# Mutating a nanobody against an Actinomycetota thioredoxin family protein

The target is a thioredoxin family protein from Actinomycetota.

Target sequence: MSTQVTIQYFDGCPSWTLALENLEAAAREVGVQLEVTEQLVETSEDAERLGFVGSPTILLGGTDPFAPSEPRPALACRLFETPRGPSGSPTVAQLVTALRSAQSTPSG

Starting nanobody sequence: EVQLVESGGGLVQPGGSLTLSCAASGFTTGPRMMAWYRQAPGKKRELVAGILGESIRLYMDSVKGRFTISRDNAKNSVYLQMNSLRAEDTAVYYCATNRDSDGSYYGRLDFDLWGQGTLVTVSS

Backbone model:
């Protein structure tokens, strides 16, 4: 059984492909298979409609594990806080934590 | 020298099946990501399916449930099993990857190595 993932992205921000690499490594470490759906966000209007907070957005079962506390829709590049500072992608370790949490957390 | 060679295209009736193959040669360690694109006349080239490492498969919405991507790392080959074919699947299908990777790749839309393409025609 595959875990469903959506990657929302904006073409002007290529770091979403780094996020895919890190996600693959994390999935391998957790021992899960991922089926990924790409969702291209082309306009600011689409970003507003989708609540898109920047490229890339990674949704695990429809939920962004890295959601900012004050989300602001934008057709823009996203930065993730990592131990080495801001980055265009979460680290493999951060994604491992997110995948494990998504697997074991009953939604309340 | 690195190369991609597609095969398996042909003429098929709606509802039929085809298997496309993409053989990668010349790589020291086979490419981590390989993808299938297609281009119909007068249309933009579009991603159909991709496979990254052993844990991630990607599909465009219109082919989900009908197409399956797989790989055989021993042969450095990627396959696209196409079932329940429709007229709108008619296109030249290309496999793609990046020639060089420094432990990551940048932009799947920036693939720099492409095969010659194989034509799939779905016609009643």
């Amino acid at each position: 059984m595959s875990t469903q993932v959506t990657i929302q992205y904006f073409d002007g921000c290529p770091s979403w492909t780094l996020a895919l690499e890190n996600l693959e490594a994390a999935a391998r470490e957790v021992g899960v298979q991922l089926e990924v759906t790409e969702q291209l966000v082309e306009t600011s209007e689409d970003a507003e409609r989708l609540g898109f907070v920047g490229s890339p957005t990674i949704l695990l079962g429809g939920t962004d594990p890295f959601a900012p506390s004050e989300p602001r829709p934008a057709l823009a590049c996203r930065l993730f806080e990592t131990p080495r500072g801001p980055s265009g992608s979460p680290t493999v370790a951060q994604l491992v934590t997110a995948l494990r949490s998504a697997q074991s957390t009953p939604s309340g | 020298e690195v190369q991609l060679v597609e095969s398996g295209g042909g003429l098929v009736q709606p509802g039929g099946s085809l298997t496309l193959s993409c053989a990668a040669s010349g790589f020291t360690t086979g490419p981590r990501m390989m993808a299938w694109y297609r281009q119909a006349p007068g249309k933009k080239r579009e991603l159909v399916a991709g496979i990254l490492g052993e844990s991630i498969r990607l599909y465009m919405d219109s082919v989900k449930g009908r197409f399956t991507i797989s790989r055989d790392n021993a042969k450095n080959s990627v396959y696209l099993q196409m079932n329940s074919l429709r007229a709108e699947d008619t296109a030249v299908y290309y496999c793609a990857t990046n020639r060089d990777s420094d432990g990551s790749y940048y932009g799947r839309l920036d693939f720099d190595l492409w095969g010659q393409g194989t034509l799939v025609t779905v016609s009643s």

Every structure here, and every call on whether a mutation helps, hurts or leaves binding alone, is computed rather than measured.

## Round 1: L52Y and R108S

This pair is predicted to weaken binding, so the starting nanobody remains the baseline. L52 in CDR2 rests against target helix residues L20, E21 and E24, while R108 in CDR3 forms a salt bridge with target E38 and a hydrogen bond with target Y9. The variant has no reliable modelled pose. Tyrosine may crowd the helix, and serine cannot supply arginine's reach or charge.

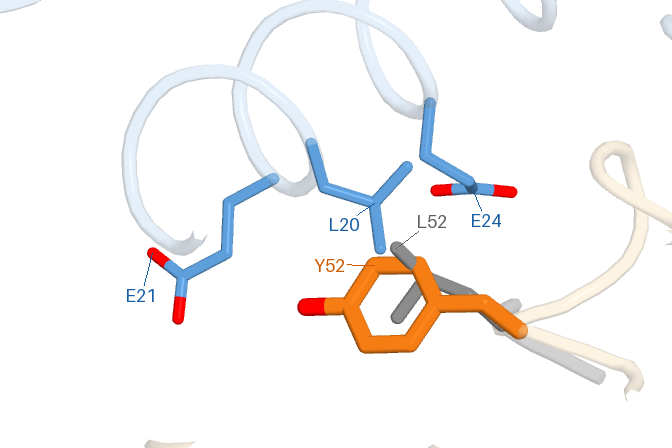
L52Y beside target L20, E21 and E24, with the old side chain in gray, the new one in orange and target residues in blue. The close-ups each come from a single predicted structure, whose polar contacts are dashed; the discussion ignores those that don't recur across predictions.

## Round 2: R32Y and G53L

The variant underperforms the baseline in silico and is dropped. R32 in CDR1 forms salt bridges with target E21 and E24, although it also lies near the positive target R28. Binder G53 only grazes target E24. With no trustworthy pose to inspect, lost charge pairing and added bulk in CDR2 are both plausible causes.

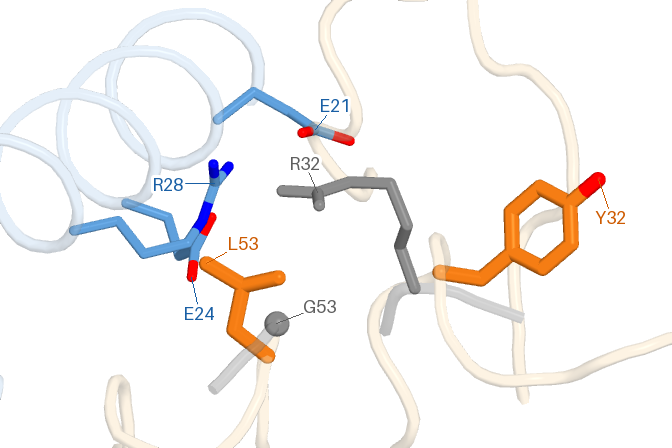
G53L and R32Y, overlaid on the earlier design's pose, near target E21, E24 and R28.

## Round 3: R32Y, L52N and I56K

These mutations give a poorer predicted binder, and the baseline stands. Binder I56 nestles among target L23, E24, L34 and V36, a largely hydrophobic patch where helix meets strand. The variant cannot be placed confidently, but burying a lysine there would probably be costly. The other mutations also remove the charge at 32 and the nonpolar surface at 52, so blame cannot be assigned.

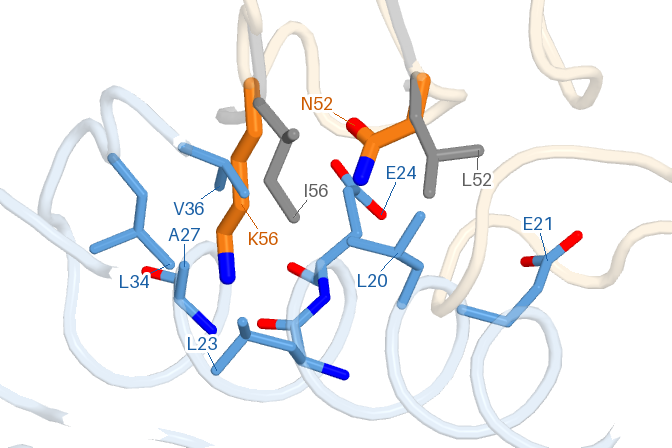
I56K and L52N, overlaid on the earlier design's pose, with target L20, L23, E24, L34 and V36.

## Round 4: G30S, Y59N and Y106S

This set is predicted to strengthen binding and becomes the baseline. Binder Y59 lies against target E35, whereas N59 makes a backbone-to-backbone hydrogen bond with target V36, and binder R57 takes over the E35 contact. Position 30 has no lasting contact either way, and position 106 trades a faint touch on target T17 for one on E21. Better pairing with the target strand could explain the gain, though no mutation is isolated.

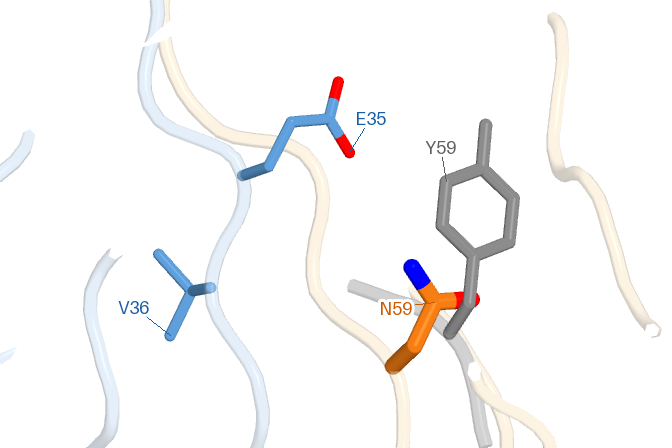
Y59N next to target E35 and V36.

## Round 5: L52N and G107P

Together these are predicted to weaken binding sharply, and neither is kept. In the baseline, L52 contacts target L20 and E24, and the backbone of binder G107 hydrogen-bonds to target T17. No dependable pose emerges for the variant. Proline restricts the backbone and lacks an amide hydrogen, which could disturb CDR3, while asparagine is a poor partner for the target's leucine.

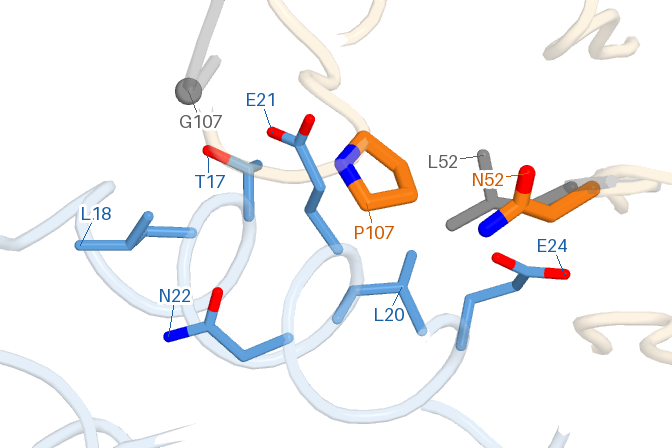
G107P and L52N, superimposed on the earlier design's pose, near target T17, L20, E21 and E24.

## Round 6: R57T and G107P

The result is a much poorer predicted binder, leaving the baseline unchanged. Binder R57 pairs its backbone with target L34 and V36 and lays its side chain along E35. Threonine could in principle keep the backbone bonds, but it has less reach. The new pose is uncertain, and G107P, shared with the previous round, is also a suspect.

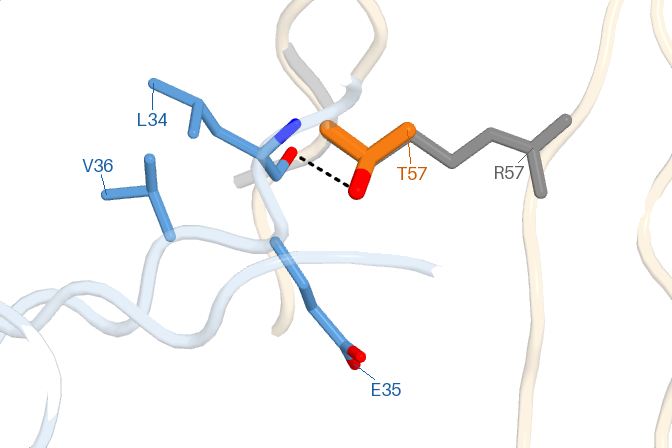
R57T alongside target L34, E35 and V36.

## Round 7: G103R

G103R outperforms the baseline in silico and is carried forward. Neither glycine nor arginine at this CDR3 position holds a steady contact with the target, so contacts do not explain the gain. Arginine might add long-range attraction to an acidic target, or replacing glycine might limit the loop's flexibility.

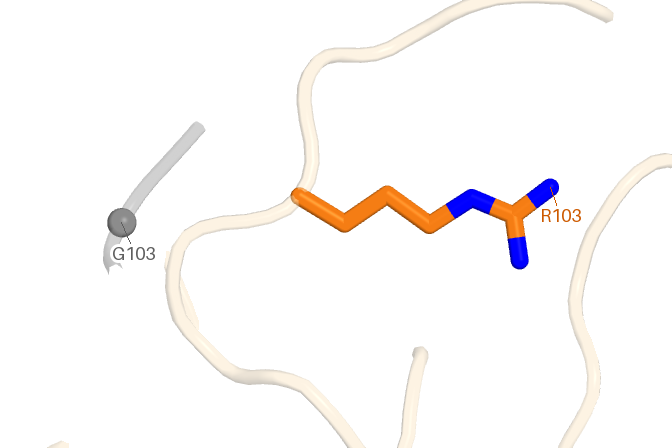
G103R, with the old binder overlaid on the new pose and no target residue near enough to draw.

## Round 8: L52F, R57K and Y105T

This combination underperforms badly in silico and is set aside. Baseline Y105 leans on target W16 and L20, R57 now forms a salt bridge with target E35, and L52 sits against target L20, E21 and E24. The variant's placement is unresolved. Lysine keeps the charge but changes its geometry, phenylalanine adds bulk and threonine gives up a ring, and any of these could matter.

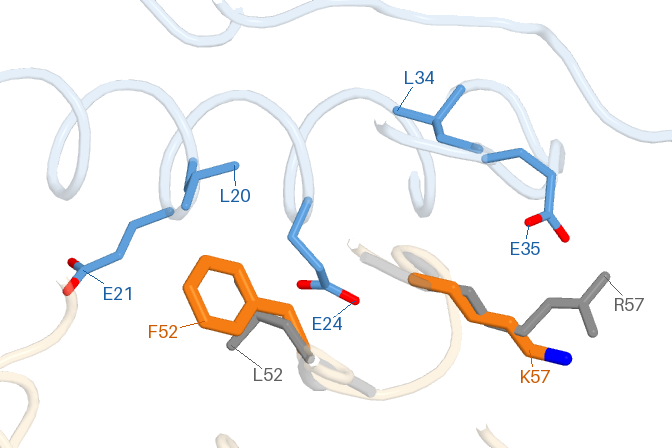
R57K and L52F with target L20, E21, E24, L34 and E35.

## Round 9: R32K and E54Y

Predicted binding is essentially unchanged by this pair, so the baseline is retained. Binder K32 loses arginine's salt bridges to target E21 and E24, but also escapes the like charge of target R28. Binder Y54 keeps the backbone hydrogen bonds to target E24 and Q33 while giving up contact with R28.

Elsewhere, binder L52, L58 and N59 lose their respective contacts with target E24, L20 and V36. The even result suggests that the R32 salt bridges are dispensable, or that their loss is offset here.

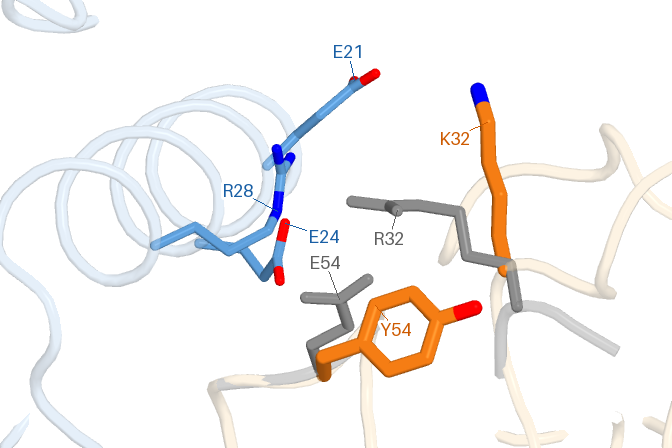
E54Y and R32K near target E21, E24 and R28.

## Round 10: S55R and I56W

A large drop in predicted binding follows, and both mutations are discarded. Binder S55 fits against target E24 and A27 while its backbone pairs with L34, and binder I56 fills the neighboring hydrophobic patch. The variant yields no convincing pose. Much larger side chains here could plausibly push CDR2 away from the strand it pairs with.

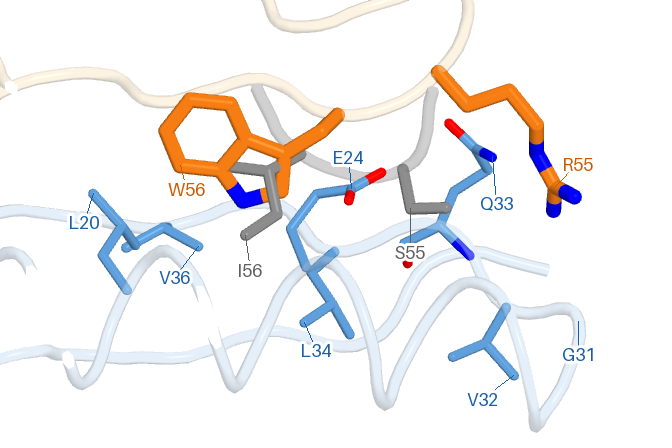
I56W and S55R, overlaid on the earlier design's pose, with target L20, E24, V32, Q33, L34 and V36.

## Round 11: L58R and Y105N

The variant is a far poorer predicted binder and is not adopted. Binder L58 touches target L20 and V36. Arginine keeps V36 and gains a salt bridge with target E38, but leaves L20. Binder N105 loses tyrosine's contacts with target W16, L20 and E21, while binder R57 lets go of target E35 and N59 loses its backbone bond to target V36. The new salt bridge apparently cannot repay the lost packing and strand pairing.

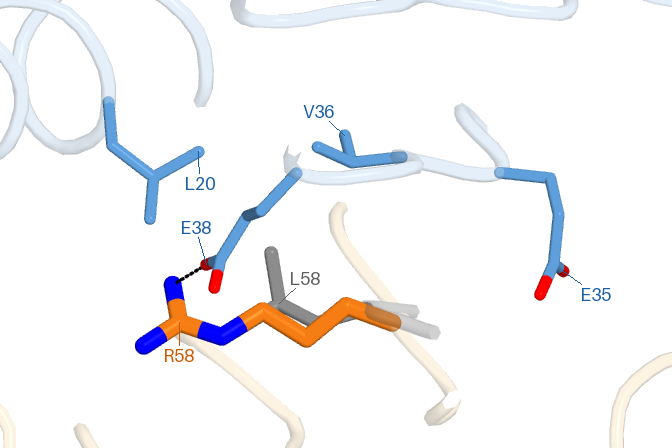
L58R among target L20, E35, V36 and E38.

## Round 12: R32Y and Y105R

These mutations are predicted to weaken binding, so the baseline holds. Neither new side chain keeps a stable target contact. Position 32 loses its salt bridges to target E21 and E24, and position 105 leaves target W16, L20 and E21. Binder L58 gains target E38, but I56 slips off target V36. Offering arginine to an acidic surface does not guarantee that it finds a partner.

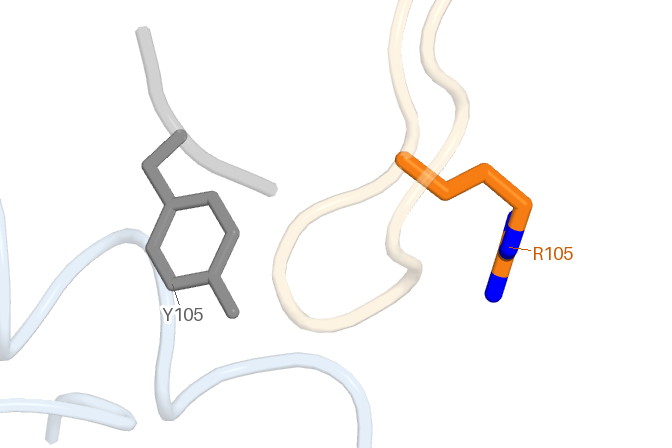
Y105R, with the old binder superimposed on the new pose and no target residue close enough to show.

## Round 13: G53A and S104Y

In silico, this pair underperforms by a wide margin and is rejected. Binder G53 and S104 only brush target E24 and E21, respectively, and the variant cannot be positioned reliably, so contacts say little. Position 53 may need glycine's small size or backbone freedom, or a tyrosine at 104 may not fit beside the helix.

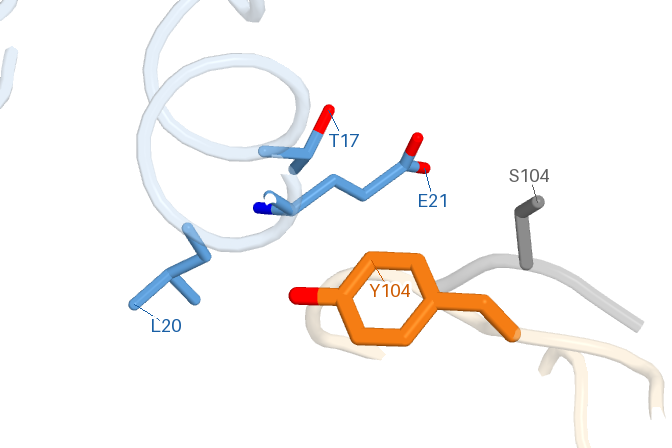
S104Y near target T17, L20 and E21.

## Round 14: E54N and Y105E

This variant is a better predicted binder and becomes the baseline. Binder N54 keeps the backbone hydrogen bond to target Q33 but loses contact with E24 and R28. Binder E105 gives up target W16, L20 and E21 and only skims R28.

The interface shifts around them: binder M33 meets target E24 as L52 and S55 stop packing there, and binder L58 and M60 reach target E38. The gain may come from this reseating, perhaps helped by removing a negative charge near target E24.

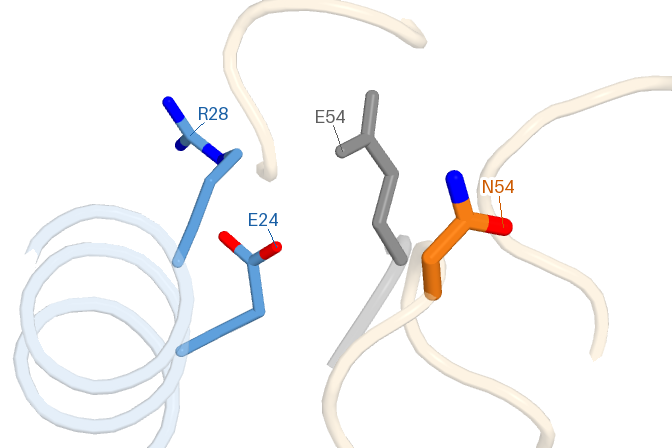
E54N beside target E24 and R28.

## Round 15: L52R and N54Y

The pair is predicted to weaken binding greatly, and the baseline stays. Binder L52 now packs only against target L20, and the N54 backbone bonds to target Q33. There is no credible pose for the variant. Tyrosine at 54 is tolerated in round 9, albeit in another background, so suspicion falls more on placing a long, charged arginine against the target's leucine.

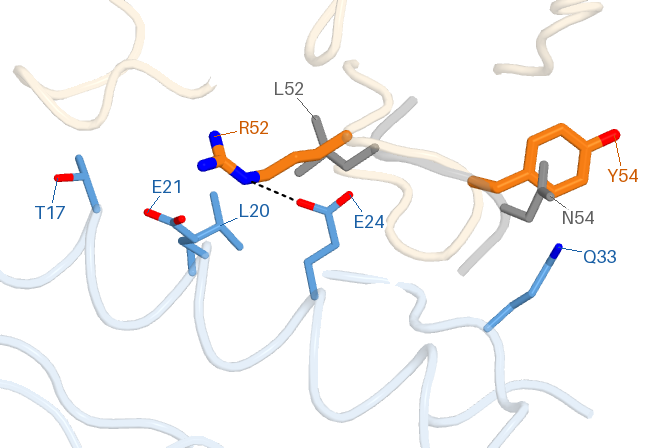
L52R and N54Y with target T17, L20, E21, E24 and Q33.

## Round 16: S55N and L58W

These mutations make a much poorer predicted binder and are dropped. Binder N55 keeps the backbone pairing with target L34, but moves from A27 to R28 and hydrogen-bonds to the V32 backbone. Binder W58 touches target L20, V36 and E38, just as leucine does.

Binder R32, L47 and L52 gain contacts, while M33, D61 and L109 lose theirs with target E24, Q39 and L20, respectively. The larger side chains may be forcing a less favorable fit.

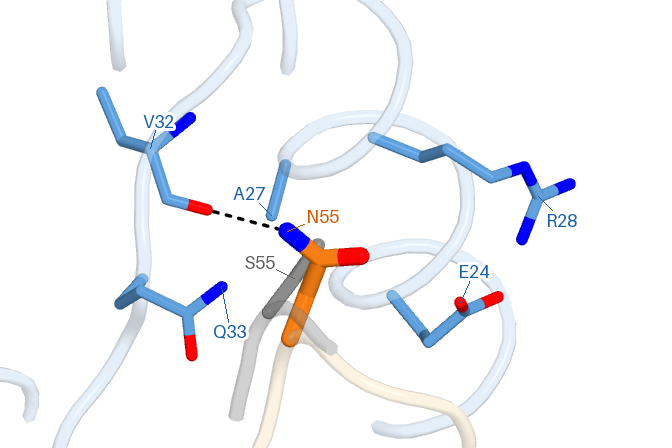
S55N among target E24, A27, R28, V32 and Q33.

## Round 17: E105Y

Restoring tyrosine is predicted to weaken binding substantially, so E105 stays. Where glutamate hardly reaches target R28, tyrosine settles on target W16 and L20, and binder R32 and L52 regain target E21 and E24, respectively. However, binder M33 leaves target E24, and both the M60 packing and the D61 backbone bond to target E38 disappear.

This single mutation shows that position 105 matters in this background. A reasonable inference is that tyrosine's local packing holds the nanobody in a position that shortens its pairing with the target strand.

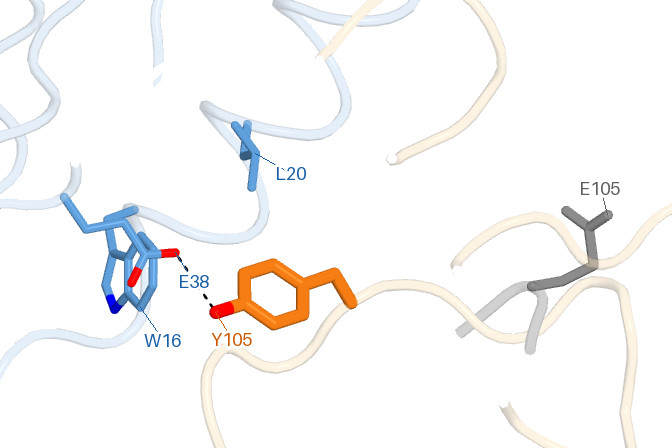
E105Y, with the old binder overlaid on the new pose, near target W16, L20 and E38.

## Round 18: N59Y and S101G

This pair outperforms the baseline in silico and replaces it. Binder Y59 keeps asparagine's backbone bonds to target V36 and E38 and adds packing against E35, which binder R57 relinquishes along with its salt bridge. Binder K64 gains a hydrogen bond to target Q4, and position 101 has no persistent contact before or after.

Round 4 removes this same tyrosine, so its value may depend on context, since it now offers packing and strand pairing together. S101G could also contribute.

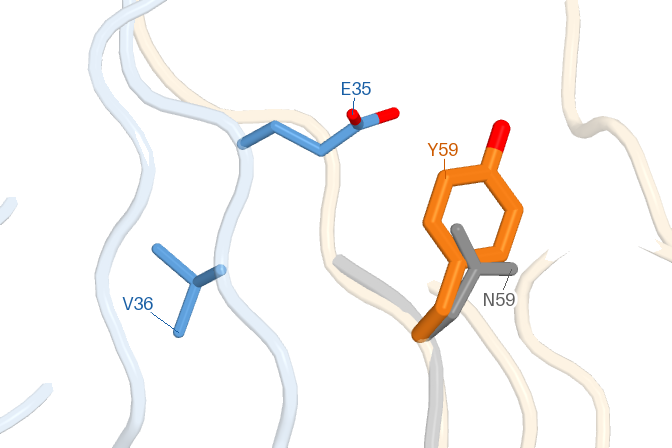
N59Y next to target E35 and V36.

## Round 19: L52I and G53Y

Predicted binding falls steeply with these mutations, and neither is kept. Binder I52 retains target L20 and adds E24, while Y53 makes only glancing contact with target E24 and R28. Binder S55 swaps packing on target A27 for a hydrogen bond to E24, and I56 shifts from target L23 to L20. Binder M33 loses target E24, and R57 regains target E35. The mutations seem to move CDR2 out of its preferred seat.

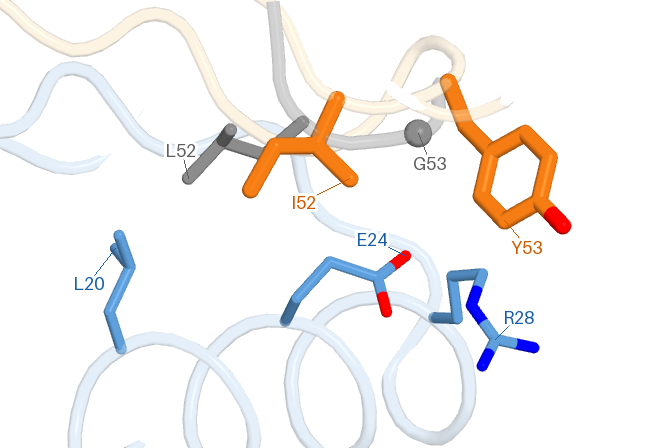
L52I and G53Y near target L20, E24 and R28.

## The resulting design

The best design is the round 18 baseline, which differs from the start by G30S, E54N, S101G, G103R, Y105E and Y106S (numbered sequentially along the chain, not by an antibody scheme). It is a far better predicted binder than the starting nanobody, and its interface is modelled with confidence.

Final nanobody sequence: EVQLVESGGGLVQPGGSLTLSCAASGFTTSPRMMAWYRQAPGKKRELVAGILGNSIRLYMDSVKGRFTISRDNAKNSVYLQMNSLRAEDTAVYYCATNRDGDRSESGRLDFDLWGQGTLVTVSS

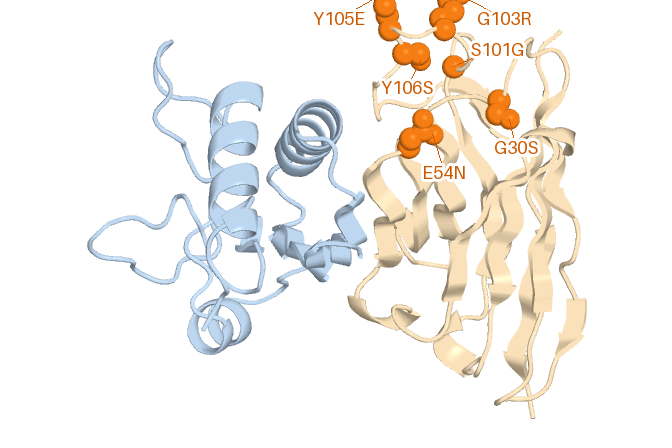
The whole final complex, with the target in pale blue, the binder in pale orange and side chains that differ from the start as orange spheres.

## What this target wants from a binder

The predictions favor extended backbone pairing with the target strand. Binder S55, R57, Y59 and D61 run along target L34, V36 and E38, supported by Y59 against target E35, M60 against target E38, and K64 hydrogen-bonding to target Q4 and T37.

Beside that strand, they favor medium-sized aliphatic side chains: L52 on target L20, I56 between target L23, L34 and V36, and L58 across target L20 and V36. Binder M33, L47 and L109 cover more of the helix. Small residues appear to suit binder positions 53 and 55, which remain glycine and serine. At the periphery, the predictions prefer arginine to glycine at 103 and glutamate to tyrosine at 105, each supported by a single mutation despite little or no direct contact.

The predictions argue against bulky or charged replacements at binder positions 52, 53, 55, 56 and 58, and against asparagine at 52 or proline at 107, although all of these are tested only in combinations. They also suggest that an extra salt bridge or aromatic contact is a poor trade when it costs backbone pairing with the target strand.